User: The target is a ribbon-helix-helix domain-containing protein.

Target sequence: MCELYVKADPILYESRSRSLRIHGVVTTLRLENQFWDILREIAEVDGMTTNQLIAKLYEEVMDFRGEVVNFASFLRVSCTRYLAQKAGRQVPLRVVGTAV

Starting binder sequence: SSAELERIFISNFIFLVFRSIFKRPKSFSKEQKRELYETAKVLARSQGLNISEYYEAARAAVAAEQGGGADFADLGELDDLAELDLRELQ

Co-folded model of the target and the binder:
């Protein structure tokens, strides 16, 4: 039996919405609690609040792409990369033709 | 123990990543889906976990939640990647 079903805490799968103001626009993000926990950990490592981290990441995406599309998906990818780097202390295998 | 807690945390996270994709596959690009899969594979390997179990469990959970409304056509190459990994783990 998969450990997931035995050890699953329902609160980890529960989604929580947060609103934050970025460049005068209120942006609402809905993410599962485990993603919020990981974002908090990343922010703590960088010496900032979770909202400061999210705003910084939003600005970085806007600067590189000129727009923000699917920001919640970008955050999920970022959390996943962080955990993989932490677990292996190595850069994850790159998807061909894509750079972070 | 600390190692056991980490394994449980990663286990829950891998399931959650796949569940997120299956619930709203159109909110991820093809490249993001592939990256999430390959990165989850690195995490599963780091903990001695069977990635195929999490992939199929999350897929089944979303199918059950959404009934006949689940739209798995937008998964791109993920089902093919998962099938290949299932065969390699057997």
């Amino acid at each position: 039996m998969c450990e997931l079903y035995v050890k699953a805490d329902p609160i980890l799968y529960e989604s929580r919405s947060r609103s934050l103001r970025i460049h005068g626009v209120v942006t609402t993000l809905r993410l599962e609690n485990q993603f919020w926990d990981i974002l908090r950990e990343i922010a703590e490592v960088d010496g900032m609040t979770t909202n400061q981290l999210i705003a910084k990441l939003y600005e970085e995406v806007m600067d590189f792409r000129g727009e923000v599309v699917n920001f919640a998906s970008f955050l999920r990818v970022s959390c996943t990369r962080y955990l993989a780097q932490k677990a292996g202390r190595q850069v994850p295998l790159r998807v061909v033709g894509t750079a972070v | 123990s600390s190692a056991e807690l980490e394994r449980i945390f990663i286990s829950n996270f891998i399931f959650l990543v796949f569940r997120s994709i299956f619930k709203r596959p159109k909110s991820f690009s093809k490249e993001q889906k592939r990256e999430l899969y390959e990165t989850a594979k690195v995490l599963a390997r780091s903990q001695g976990l069977n990635i195929s179990e999490y992939y199929e469990a999350a897929r089944a959970a979303v199918a059950a939640e959404q009934g006949g409304g689940a739209d798995f056509a937008d998964l791109g190459e993920l089902d093919d990647l998962a099938e290949l990994d299932l065969r390699e783990l057997q």

Advisor: Every structure and binding outcome here is predicted, and none is measured.

User: Are p.Glu35Asp and p.Tyr54Ser together likely to make the binder stickier toward the target?

Advisor: No, likely far less sticky, so the starting design remains the parent sequence, the best so far. Binder Glu35 forms a salt bridge with target Arg81, and binder Tyr54 rests against target Cys2. The shorter replacements may fall short of these partners, but the variant cannot be placed reliably on the target.

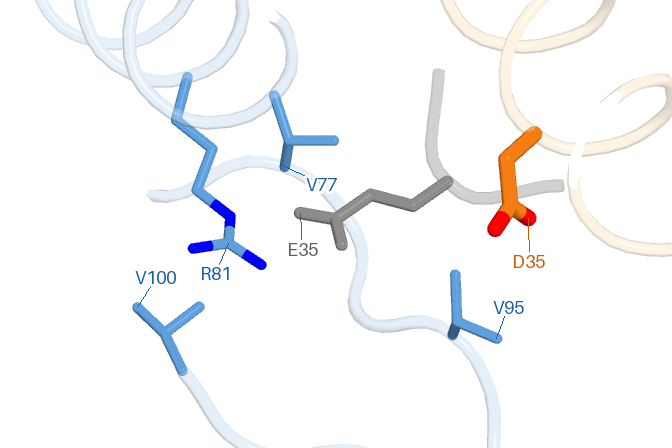
The p.Glu35Asp swap overlaid on the parent's pose, with the old side chain gray, the new one orange, and target residues, including Val77 and Arg81, blue. Here and below, any dashes link polar atoms that lie close in one sampled model; only those that persist from model to model count as bonds in the text.

User: With p.Leu16Lys and p.Ser27His, does the binder hold more tightly or more loosely?

Advisor: Far more loosely, by prediction, with no dependable binding position. Binder Leu16 nestles among target Tyr13, Glu32, Gln34 and Phe35, while binder Ser27 makes a backbone hydrogen bond to target Ser73. Burying lysine's charge beside aromatic rings may be costly, though neither swap is tested alone.

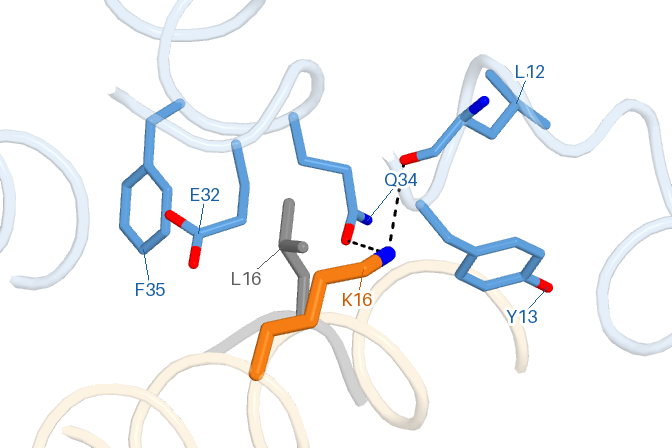
The p.Leu16Lys swap beside target Tyr13, Glu32, Gln34 and Phe35.

User: Should p.Ser20Tyr with p.Ser27Gln be considered a gain-of-binding variant?

Advisor: No, it is predicted to lose binding heavily. Binder Ser20, in helix 1, hydrogen-bonds to target Glu32, and tyrosine may be too bulky there. Glutamine could also disturb the binder's loop, but the variant's placement is too uncertain to tell.

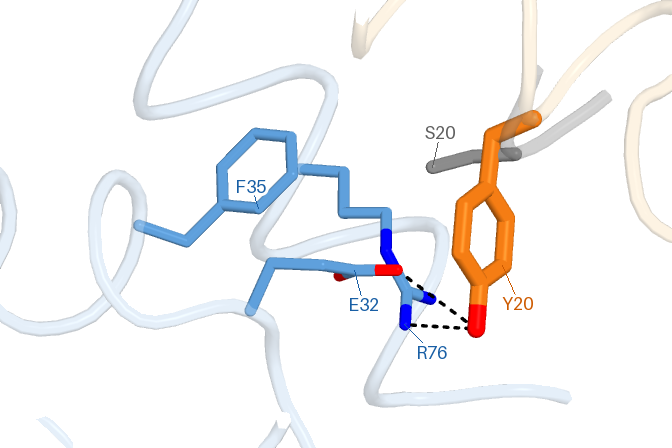
The p.Ser20Tyr swap near target Glu32, Phe35 and Arg76.

User: Report the expected outcome of p.Arg24Asp with p.Thr39Glu.

Advisor: Likely improved, and both swaps enter the parent sequence. In binder helix 2, Thr39 contacts just target Thr80. Glu39 also reaches target Arg81 and Ala84 and hydrogen-bonds to the Arg81 backbone. Binder helix 1 gains contacts with target Leu4, Tyr5 and Ala8. Longer reach plausibly helps, although the swap at binder loop position 24 could contribute despite making no lasting contact.

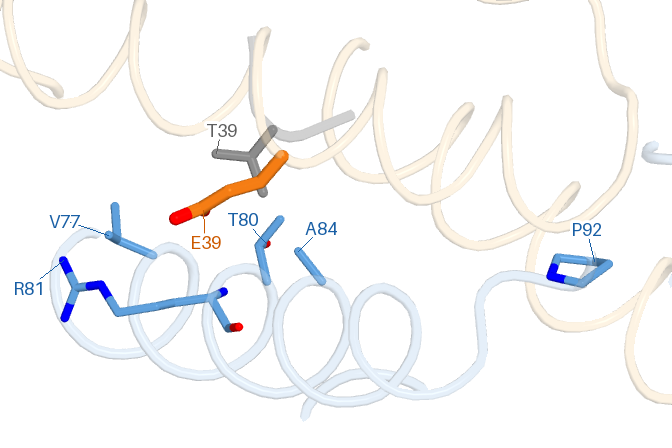
The p.Thr39Glu swap with target Thr80, Arg81 and Ala84.

User: Do p.Lys23Arg and p.Val42Phe hurt binding?

Advisor: No, they are predicted to help, and both are carried forward. Binder Val42 meets only target Ala84, whereas Phe42 spreads across Ala84, Ala87, Gly88 and Arg89. Binder Arg23 grazes target Glu32, where lysine has no stable contact, and binder Glu39 now reaches target Arg89. The ring's broader coverage is a plausible cause, but this trial does not isolate it.

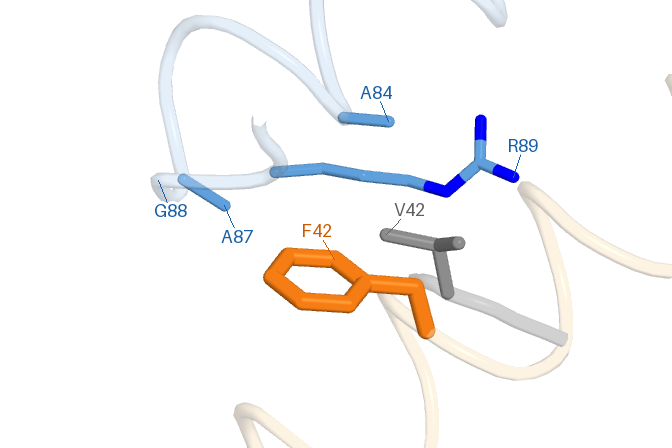
The p.Val42Phe swap with target Ala84, Ala87, Gly88 and Arg89.

User: Are p.Ser11Ala and p.Phe28Tyr likely to make the binder stickier?

Advisor: No, likely unchanged, so the parent sequence stays. In the binder's loop, Tyr28 keeps phenylalanine's contact with target Ser73 and trades Arg76 for Val77, suggesting that either ring fits. Binder Ala11 only brushes target Tyr5, and a few contacts elsewhere disappear.

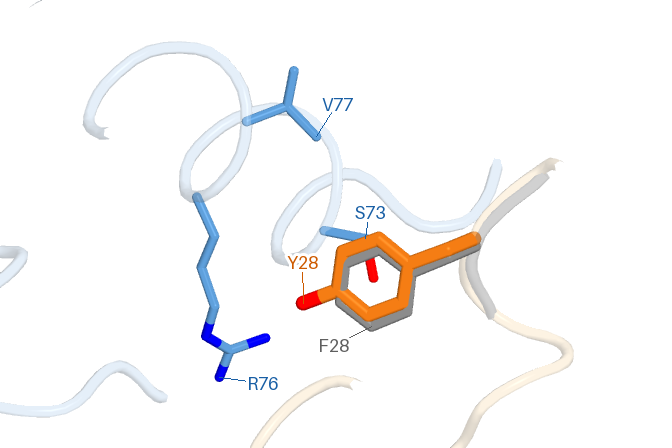
The p.Phe28Tyr swap beside target Ser73, Arg76 and Val77.

User: With p.Ala40Ser and p.Ala57Gln, is binding tighter or looser than with the parent sequence?

Advisor: Neither; it is modelled as about equal, and neither swap is kept. Binder position 40 skims target Thr80 either way, while binder position 57 shifts its faint contact from target Cys2 to Leu4 and Tyr5. Such marginal contacts probably matter little.

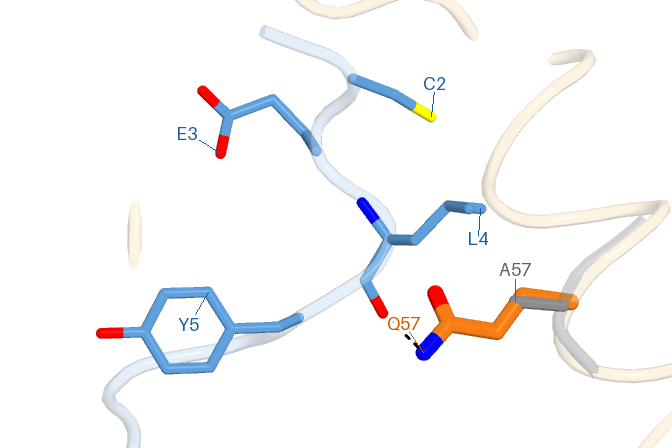
The p.Ala57Gln swap near target Cys2, Leu4 and Tyr5.

User: Does p.Glu39Tyr with p.Glu53Asp count as a gain of binding?

Advisor: No, the predicted effect is neutral, and the parent sequence stands. Binder Tyr39 still lies against target Thr80, Arg81 and Ala84 and hydrogen-bonds to Arg81. The salt bridges to target Arg89 and Arg81 vanish, perhaps offset by one between binder Arg23 and target Glu32. Binder Asp53 hardly reaches target Cys2.

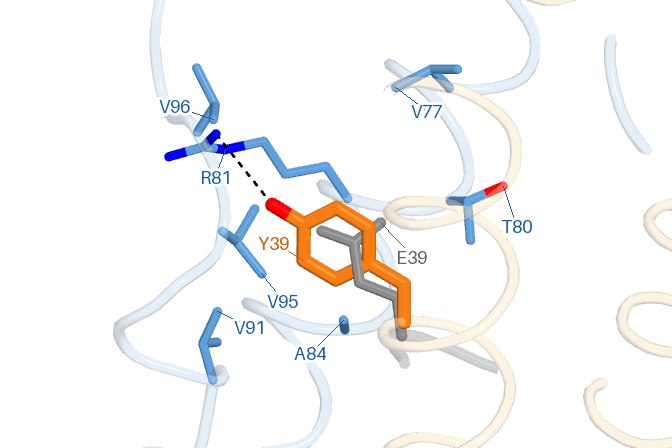
The p.Glu39Tyr swap with target Thr80, Arg81 and Ala84.

User: Report the expected outcome of p.Glu39Gln with p.Ser46Asn.

Advisor: Likely comparable to the parent sequence, which is retained. Binder Gln39 keeps target Thr80 and Ala84 but loses Arg81 and Arg89, suggesting that glutamate's charge is dispensable. New binder contacts with target Leu4 and Tyr5 might also compensate. Binder position 46 grazes target Ala87 with either residue.

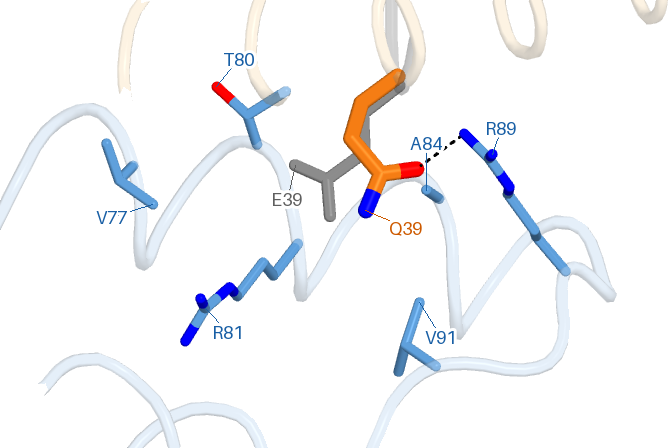
The p.Glu39Gln swap with target Thr80, Arg81, Ala84 and Arg89.

User: Do p.Ser27His and p.Glu38Trp hurt binding?

Advisor: Yes, they hurt predicted binding and are dropped. Binder His27 preserves the backbone hydrogen bonds to target Asn70 and Ser73, but replaces serine's side-chain bond to Ser73 with one to Asn70. Binder Trp38, like glutamate, only brushes target Arg89. Serine may fit the loop better, or an exposed tryptophan may be unfavorable; the contacts do not settle it.

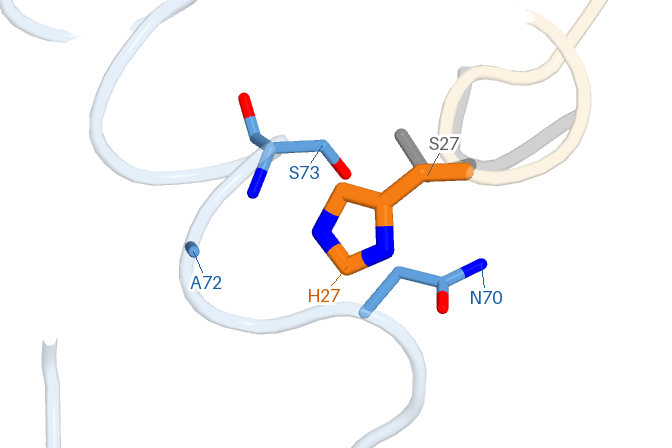
The p.Ser27His swap beside target Asn70, Ala72 and Ser73.

User: Are p.Gln32Glu and p.Glu39Leu likely to make the binder stickier?

Advisor: No, likely unchanged, so neither is adopted. Binder position 32 still rests on target Val77. Binder Leu39 loses glutamate's polar bonds and its contact with target Ala84, yet covers target Thr80, Arg81 and Arg89. With tyrosine and glutamine also tolerated, size seems more important here than charge.

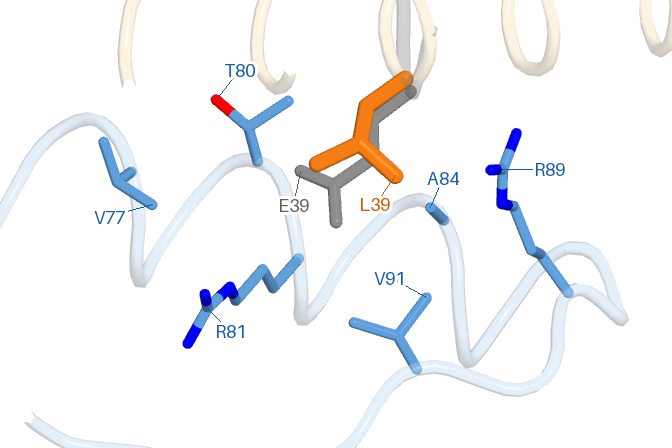
The p.Glu39Leu swap with target Thr80, Arg81, Ala84 and Arg89.

User: Do p.Ser11Glu and p.Leu89Ala make binding tighter or looser?

Advisor: Neither; computed binding is similar, and the parent sequence stays. Binder Glu11 reaches target Leu4, which serine does not hold, while binder Asn12 loses target Ala8, perhaps an even trade. Binder position 89, in helix 4, has no persistent target contact either way.

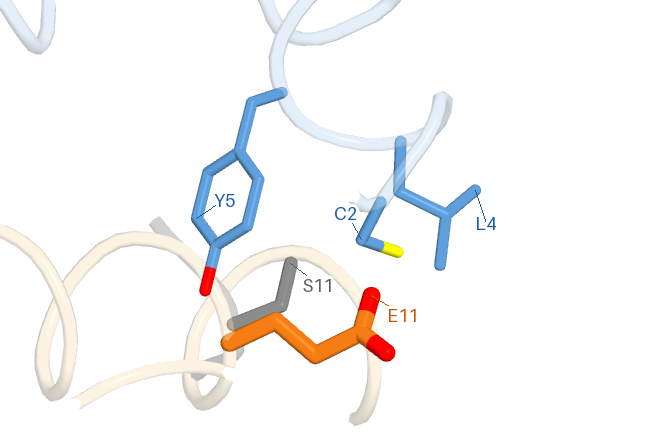
The p.Ser11Glu swap near target Cys2, Leu4 and Tyr5.

User: Should p.Phe13Gln with p.Glu53Gln be considered a gain-of-binding variant?

Advisor: No, it is expected to lose a great deal of binding. Binder Phe13 fills a largely hydrophobic patch formed by target Gln34, Phe35, Ile38, Cys79, Thr80 and Leu83. Gln13 manages only a hydrogen bond to Gln34 and contact with Leu83, and the binder shifts. Binder position 53 stays off the interface, so losing the ring is the likelier cause.

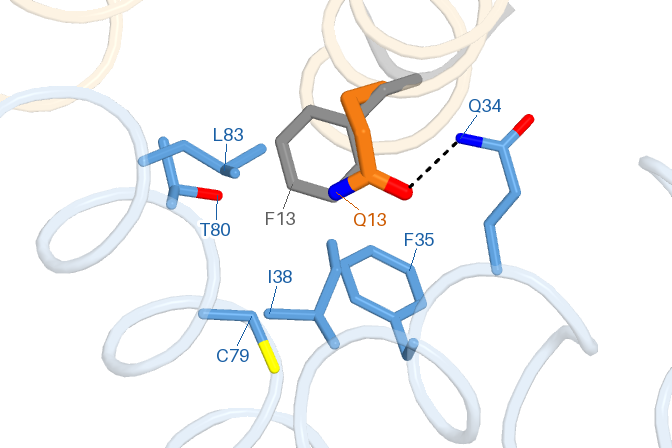
The p.Phe13Gln swap among target Gln34, Phe35, Ile38, Cys79, Thr80 and Leu83.

User: Report the expected outcome of p.Gln32Tyr with p.Leu43Trp.

Advisor: Likely severely impaired relative to the parent sequence. Along binder helix 2, Gln32 sits against target Val77, and Leu43 against target Leu83 and Ala84. Larger rings may push the helices apart, but no trustworthy arrangement emerges to show this.

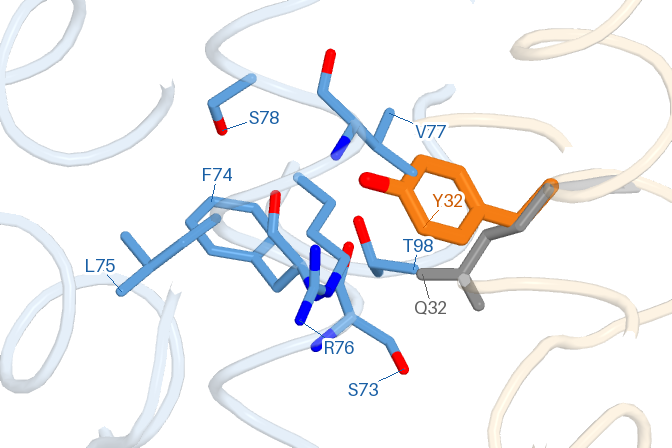
The p.Gln32Tyr swap overlaid on the parent's pose, near target Ser73, Phe74 and Val77.

User: Do p.Lys33Leu and p.Leu89Ala hurt binding?

Advisor: No, predicted binding is essentially unchanged, and neither is kept. Neither binder position engages the target consistently, before or after. A new contact between binder Arg7 and target Leu4 brings no evident benefit.

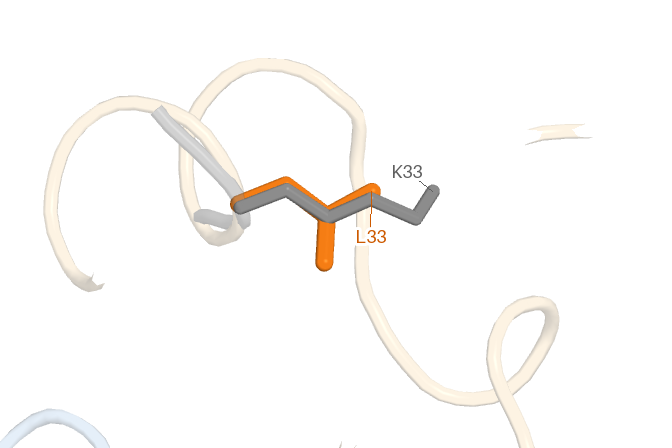
The p.Lys33Leu swap, with no target residue close enough to draw.

User: Are p.Glu38Asp and p.Leu49Val likely to make the binder stickier?

Advisor: No, likely unchanged, so the parent sequence stands. Either acid at binder position 38 just skims target Arg89, and binder loop position 49 has no regular target partner. Shortening these side chains probably removes little of value.

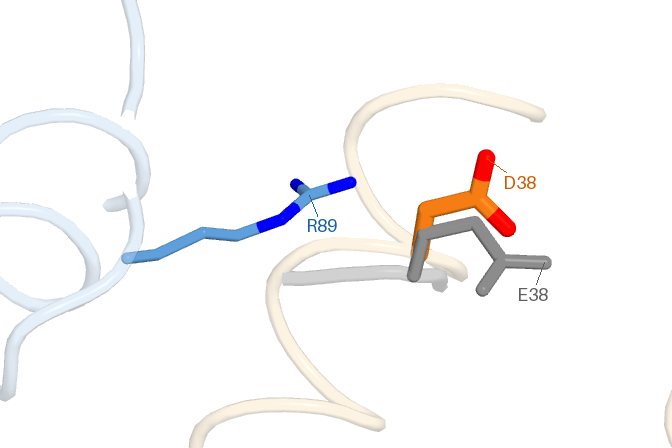
The p.Glu38Asp swap near target Arg89.

User: Which design is best overall, and what does this target want?

Advisor: The best predicted design carries p.Lys23Arg, p.Arg24Asp, p.Thr39Glu and p.Val42Phe, and its interface is modelled with confidence.

Final sequence: SSAELERIFISNFIFLVFRSIFRDPKSFSKEQKRELYEEAKFLARSQGLNISEYYEAARAAVAAEQGGGADFADLGELDDLAELDLRELQ

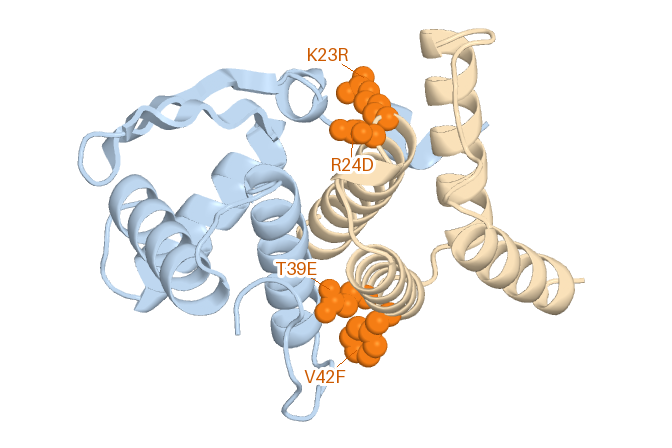
The whole final complex, with the target pale blue, the binder pale orange, and side chains that differ from the start as orange spheres.

The predictions favor a hydrophobic face on binder helix 1, where Phe9, Phe13 and Leu16 together cover target Tyr13, Phe35, Ile38 and Leu83. On binder helix 2, they favor Leu36 and Leu43 against the target helix running from Val77 to Ala84, with binder Glu35 paired to target Arg81. That face appears to benefit from phenylalanine at binder position 42 and a side chain longer than threonine at 39, charged or not. In the binder's loop, they favor Ser27 for hydrogen bonding and accept phenylalanine or tyrosine at 28.

They disfavor polar or charged replacements at binder positions 13 and 16, added bulk at 20 and 27, large rings at 32 and 43 together, and shortening 35 and 54 together. Because the swaps come in pairs, each single-position preference remains an inference.